# Shaping a minibinder for a bacterial UPF0175 family protein

The target, a UPF0175 family protein: MKTVEIELEDELTGVLLQLNQPLQLSIRELIVLELYRQGKISSGKAGQILNMPRFEFIHYASRLGIPFFAMTKEEWETEKEAIKAL

The starting binder, 91 residues long: SSEENARAIEELIRRVEGASRELRRTGSLRGFKKAIRRHLEDFLSKFSEENPPVTQLVKGGIKELVSFISEDPLGEAEFFIEVLKIALSML

A model of the two together, with the target as the first chain:
């Protein structure tokens, strides 16, 4: 565990605190969810970071509107090329 | 048909399990990736997208496997098999 000091605008901090949970937890969840949305971490890694089972994380992200196994036609074409490159 | 898709999914499960066993024996990530490519291409040639919920789940599983296969090949393969079993139960 490493401590990092960052400055947050008062307005952003205020909004985050309205989530009725510790600020550190809210920030951690938001960062992990966005990294997952971007495909930078797997659902397994995200679950490890948030200390929750992998399928629980997947359902949690889905309830927040992150596409869980949903794929546009364009995204699927990209994935088919990734298969060929294995 | 649902029966044809179920057979294709069952075969893919067996093939991924086999590829994982071979990876454990040899340690060859390159060999594992080539096997997975072959099995996925063969599966996609047989799989019908006639059932949207099943199709979406299968495609998502493929994306996660391929995206992270190099980082955790056995773990991602195990997860992919779990996803396929769920898809199979929906047929």
């Amino acid at each position: 565990m490493k401590t990092v000091e960052i400055e947050l605008e008062d307005e952003l901090t205020g909004v985050l605190l309205q989530l009725n949970q510790p600020l550190q937890l809210s920030i951690r969840e938001l960062i992990v969810l966005e990294l997952y949305r971007q495909g930078k971490i797997s659902s397994g890694k995200a679950g490890q970071i948030l200390n929750m089972p992998r399928f629980e994380f997947i359902h949690y992200a889905s309830r927040l509107g992150i596409p869980f196994f949903a794929m546009t036609k364009e995204e699927w074409e990209t994935e088919k090329e990734a298969i060929k490159a294995l | 048909s649902s029966e044809e898709n179920a057979r294709a999914i069952e075969e893919l499960i067996r093939r991924v399990e086999g590829a994982s066993r071979e990876l454990r024996r040899t340690g060859s990530l390159r060999g594992f990736k080539k096997a997975i490519r072959r099995h996925l291409e063969d599966f996609l040639s047989k799989f019908s997208e006639e059932n949207p919920p099943v199709t979406q789940l299968v495609k998502g599983g493929i994306k996660e496997l391929v995206s992270f296969i190099s980082e955790d090949p056995l773990g991602e393969a195990e997860f992919f098999i779990e996803v396929l079993k769920i898809a199979l139960s929906m047929l």

At one side of the site, the target offers Lys40, Ile41 and Ser42 in a loop, with Arg54 and Phe55 on a helix. Another target loop carries Phe68, Phe69 and Met71 and leads into a helix bearing Trp76 and Ile83. The binder meets this surface with helices 2, 3 and 4.

All structures here are computed, and each edit's effect is inferred from those predictions rather than measured.

## 1. F79E

Is F79E predicted to strengthen or weaken binding? Neither; predicted binding stays about the same. In helix 4, binder Phe79 rests against target Arg54, Phe55 and Ile58. Glutamate gives up the latter two, touches target Gly44, and forms a salt bridge and backbone hydrogen bond with Arg54, while binder Glu76 loses its own bridge. Gains and losses seem to cancel, and the starting design remains the incumbent.

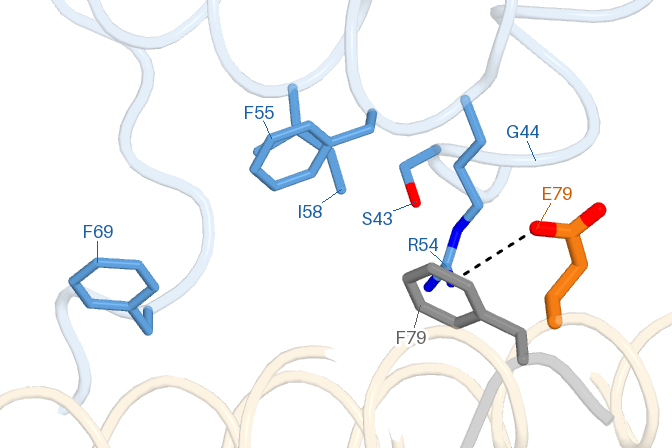
F79E near target Arg54, Phe55 and Ile58, with the old side chain gray, the new one orange and target residues blue. Here and below, any dashes link polar atoms that lie close in one sampled model; the description keeps to bonds found in a majority of the models.

## 2. E49D

Is E49D expected to bind less well than the incumbent? No, comparable binding is predicted. The binder's loop residue Glu49 only grazes target Trp76, and the shorter aspartate makes no lasting contact. Little seems to be at stake, and the edit is dropped.

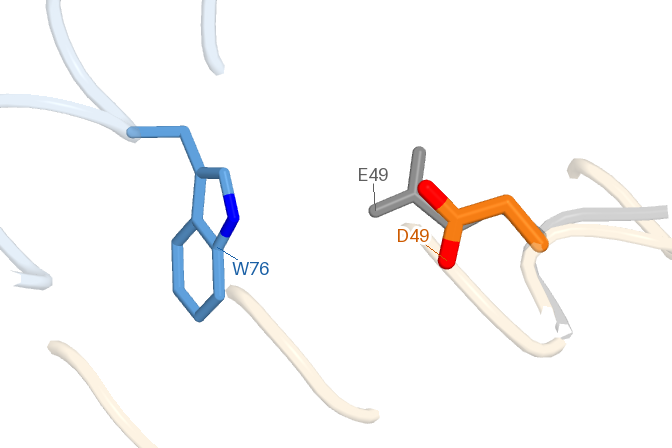
E49D shown with target Trp76.

## 3. L44R, L57F and E76D

Would L44R, L57F and E76D together be expected to raise or lower binding? Lower it, most likely, so the incumbent stays. Beforehand, binder Leu44 lies against target Trp76, binder Leu57 brushes target Phe69, and binder Glu76 pairs with target Arg54. The variant cannot be placed reliably on the target, so its contacts offer no explanation and no single edit takes the blame.

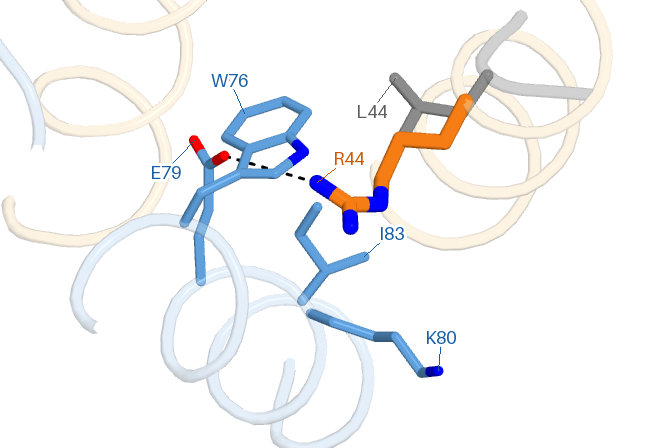
L44R shown with target Trp76, Glu79, Lys80 and Ile83.

## 4. G60A

Does G60A improve recognition of the target? Yes, predicted recognition improves, making this the new incumbent. In helix 3, binder Gly60 scarcely reaches target Phe69 and Met71, whereas alanine nestles against target Phe68 and Phe69. Its methyl group probably fills a small hydrophobic gap and may also steady the helix.

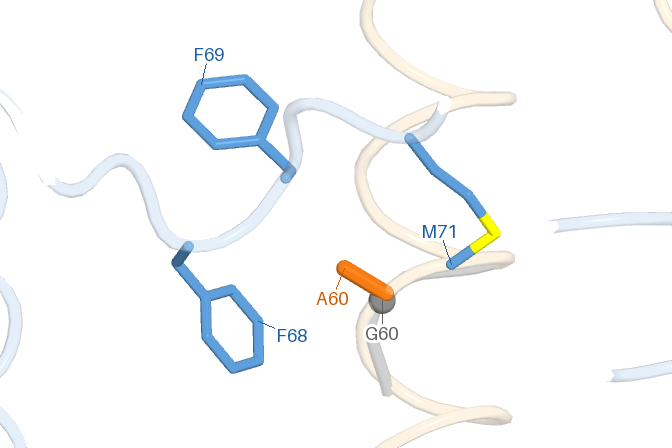
G60A beside target Phe68, Phe69 and Met71.

## 5. F68S

Suppose the binder carries F68S: is it expected to become a poorer binder? Yes, a far poorer one is predicted, and the edit is discarded. The binder's own Phe68, in helix 3, covers target Lys40, Ile41 and Ser42. Serine offers only a hydrogen bond to Ser42, apparently no substitute for the ring's broad surface.

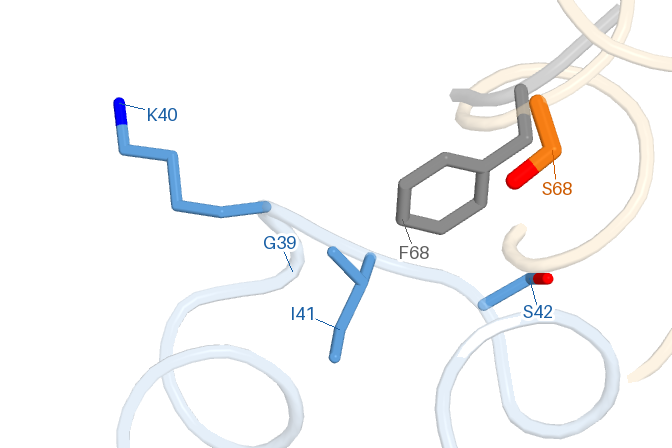
F68S beside target Lys40, Ile41 and Ser42.

## 6. F79W

Is F79W predicted to tighten or loosen binding? Neither; the prediction hardly moves, and the incumbent stays. Like phenylalanine, tryptophan lies against target Arg54, Phe55, Ile58 and Phe68. The larger ring fits but finds no new partner.

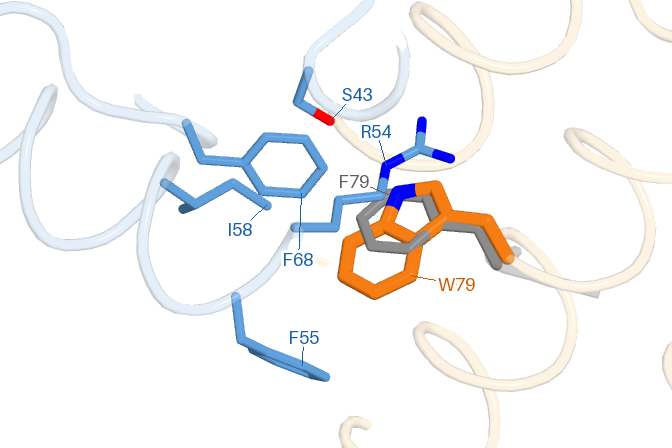
F79W among target Arg54, Phe55, Ile58 and Phe68.

## 7. K59R

Would we expect K59R to bind less well than the incumbent? No, similar binding is expected. At this helix 3 position, lysine and arginine both lean on target Met71 and Trp76, plausibly through their long hydrocarbon stems. Lysine stays.

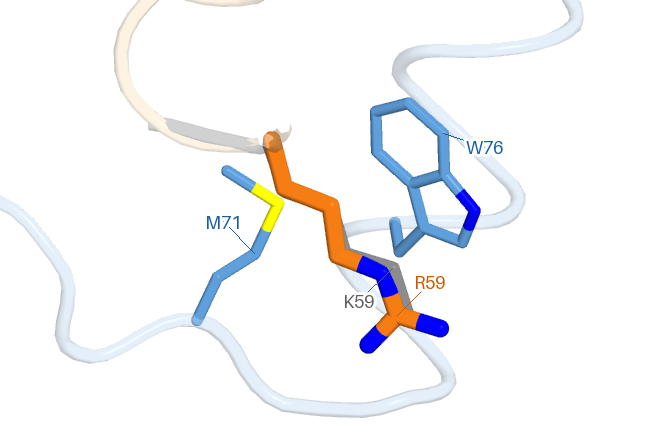
K59R beside target Met71 and Trp76.

## 8. L40M

Should L40M be expected to raise or lower binding? Neither; modelled binding is essentially unchanged. Binder Leu40, in helix 2, meets target Ile83, and methionine, another hydrophobic side chain of similar size, does the same. Leucine is retained.

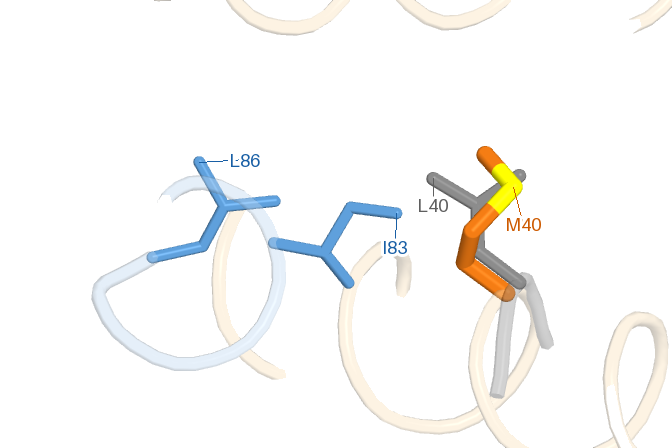
L40M shown with target Ile83 and Leu86.

## 9. E76I

Does E76I improve recognition of the target? No, predicted recognition worsens sharply, and the incumbent stands. Binder Glu76, in helix 4, forms a salt bridge with target Arg54, whereas isoleucine finds no stable partner. Binder Glu64 also loses its bridge to Arg54, and binder Phe68 slips off target Lys40. Since Glu76's bridge vanishes harmlessly in trial 1, this wider disturbance is the likelier cause.

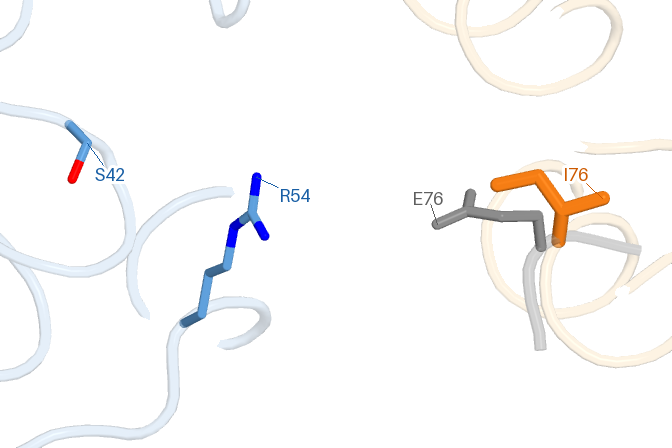
E76I shown with target Ser42 and Arg54.

## 10. Q56M, L57I and F79W

Suppose Q56M, L57I and F79W arrive together: is the binder expected to be poorer? No, it is predicted to be better, and all three join the incumbent. In helix 3, binder Gln56 hydrogen-bonds to the backbone of target Met71; methionine instead lies along target Phe69, Ala70 and Met71. Binder position 57 shifts from target Phe68 to Phe69, while binder Trp79 keeps the old ring's partners. F79W alone is neutral, which hints at better hydrophobic fit along helix 3, but no single edit can be credited.

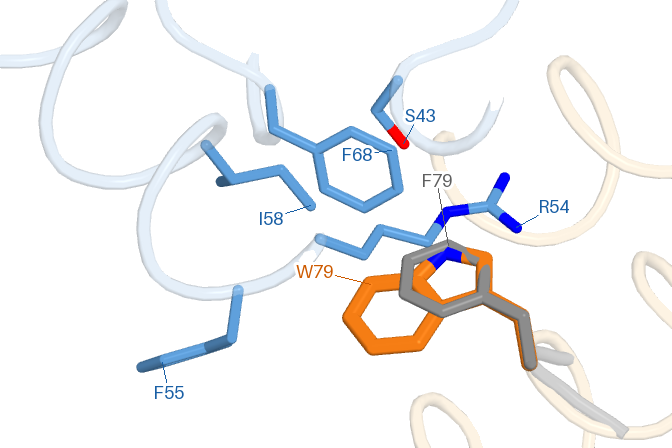
F79W shown with target Arg54, Phe55, Ile58 and Phe68.

## 11. F68P

Is F68P predicted to strengthen or weaken binding? It is predicted to weaken it, so phenylalanine stays. Proline keeps target Lys40 but loses Ile41 and Ser42. Contacts shift elsewhere too, including a new backbone hydrogen bond between binder Ile69 and target Lys40, without making up the loss. As with serine, the missing ring is the likely problem, and proline may also strain the helix.

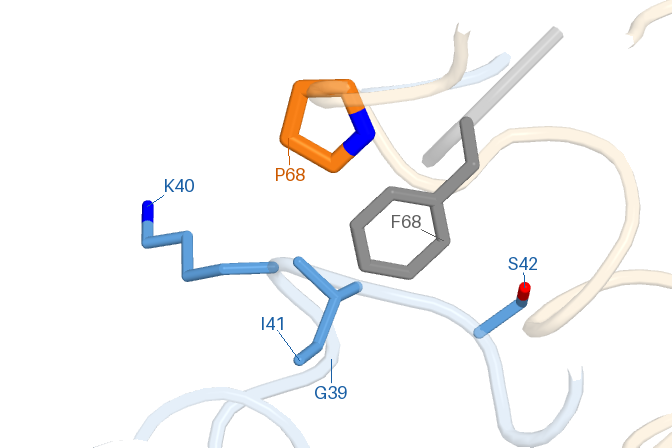
F68P beside target Lys40, Ile41 and Ser42.

## 12. M56R, I62V and V66M

Is a variant with M56R, I62V and V66M, all in helix 3, expected to bind less well than the incumbent? Yes, its predicted binding is weaker, and none of the edits is kept. Arginine merely skims target Phe69, giving up methionine's hold on that loop. Valine keeps target Trp76 but loses Ile83, which binder Met66 now reaches alongside target Ala82 and Leu86. Lost hydrophobic contact may outweigh that gain, though the edits cannot be separated.

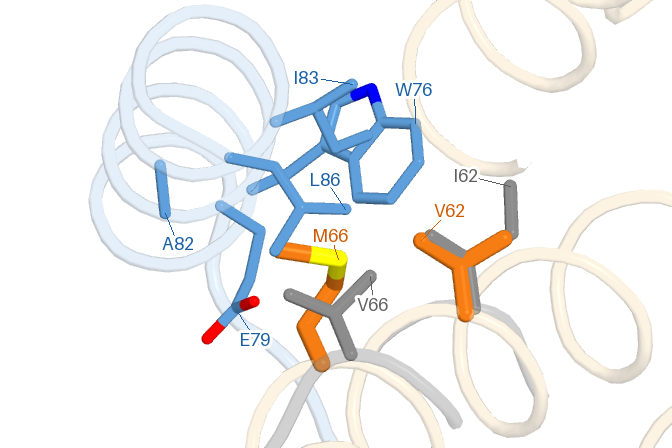
V66M and I62V shown with target Trp76, Ala82, Ile83 and Leu86.

## 13. K59W

Would K59W be expected to raise or lower binding? Neither; predicted binding holds level, and the incumbent stays. Tryptophan keeps target Met71 and Trp76 and adds Lys73, which also pairs with binder Glu49. Binder Leu44 gains target Lys80, but binder Met56 loses target Ala70 and Met71, perhaps offsetting these additions.

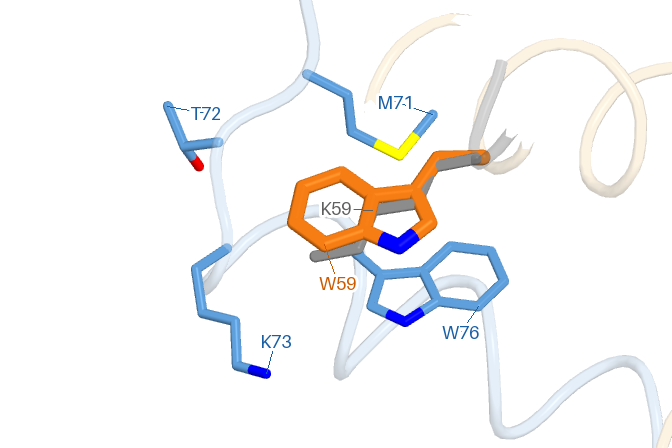
K59W beside target Met71, Lys73 and Trp76.

## 14. K63R

Does K63R improve recognition of the target? No, computed recognition is about the same, and lysine stays. In helix 3, both side chains touch target Met71 and Glu79. Arginine adds hydrogen bonds to the backbone of target Phe68 and Ala70, and the contacts do not explain why these bring no benefit.

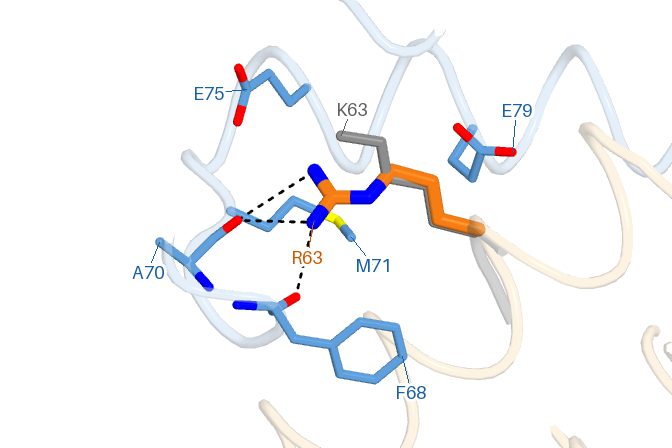
K63R among target Phe68, Ala70, Met71 and Glu79.

## 15. V83D

Suppose V83D is present: is the binder expected to become poorer? No, it is predicted to be better, and it becomes the incumbent. Binder Val83, in helix 4, touches target Phe68; aspartate keeps that contact and adds a salt bridge to target Arg54, as binder Glu76 loses its own. Binder Asp72 now pairs with target Lys45, and binder Trp79 trades target Ile58 for Gly44. The gain plausibly reflects a better arrangement of acids around this positive patch.

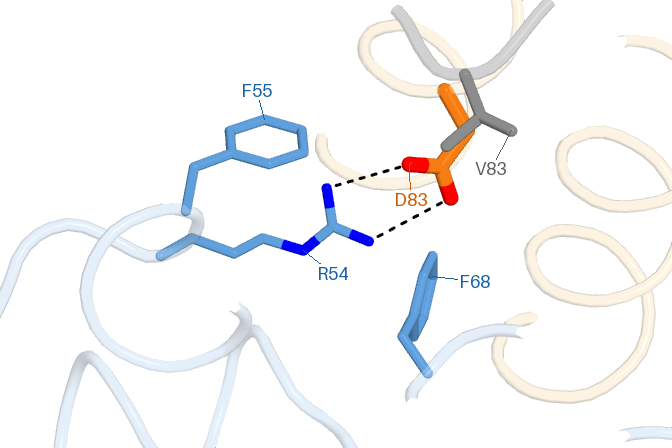
V83D shown with target Arg54, Phe55 and Phe68.

## 16. E82Q

Is E82Q predicted to strengthen or weaken binding? Neither; predicted binding stays about the same, and glutamate is retained. In helix 4, binder Glu82 forms a salt bridge with target Arg54; glutamine substitutes a hydrogen bond and touches target Phe55. With binder Glu64 and Asp83 also near Arg54, this charge may be dispensable.

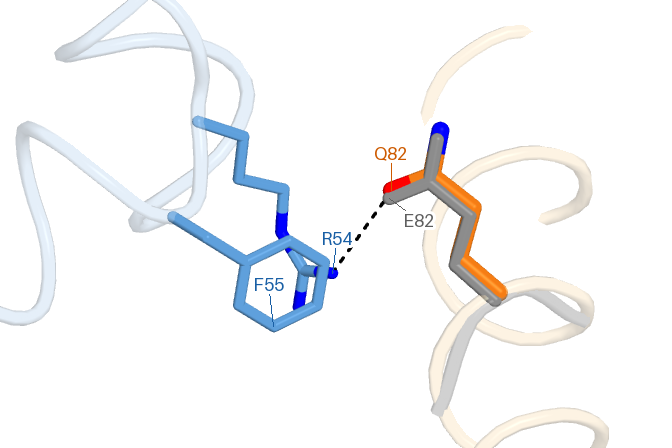
E82Q beside target Arg54 and Phe55.

## What the target wants

The best design carries Q56M, L57I, G60A, F79W and V83D, and is predicted to bind far better than the start, with a confidently modelled interface.

Its sequence: SSEENARAIEELIRRVEGASRELRRTGSLRGFKKAIRRHLEDFLSKFSEENPPVTMIVKAGIKELVSFISEDPLGEAEWFIEDLKIALSML

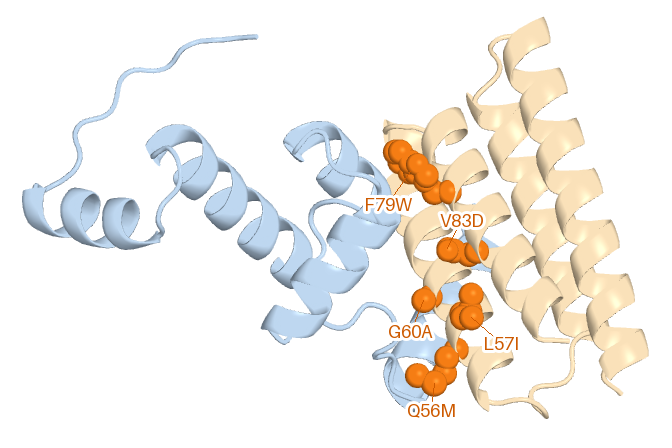
The final complex, with the target pale blue, the binder pale orange and side chains that differ from the start as orange spheres.

The predictions favor acidic side chains facing the target's positive patch: binder Glu64 and Asp83 at target Arg54, and binder Asp72 at target Lys45. They also favor keeping binder Glu76, which ends up hydrogen-bonded to target Ser42, and the ring of binder Phe68 across target Lys40 to Ser42.

Elsewhere they favor hydrophobic fit. Binder Met56, Ile57 and the small Ala60 meet target Phe68 and Phe69, while binder Leu40, Leu44, Ile62 and Val66 line the target from Trp76 to Leu86. Binder position 59 accepts long or bulky side chains, and position 79 a ring or glutamate.

The changes to avoid, by these predictions, are removing the ring at binder position 68 and replacing binder Glu76 with a hydrophobic residue such as isoleucine. Arginine at the binder's hydrophobic positions 44 and 56 also deserves caution, though it appears only alongside other edits.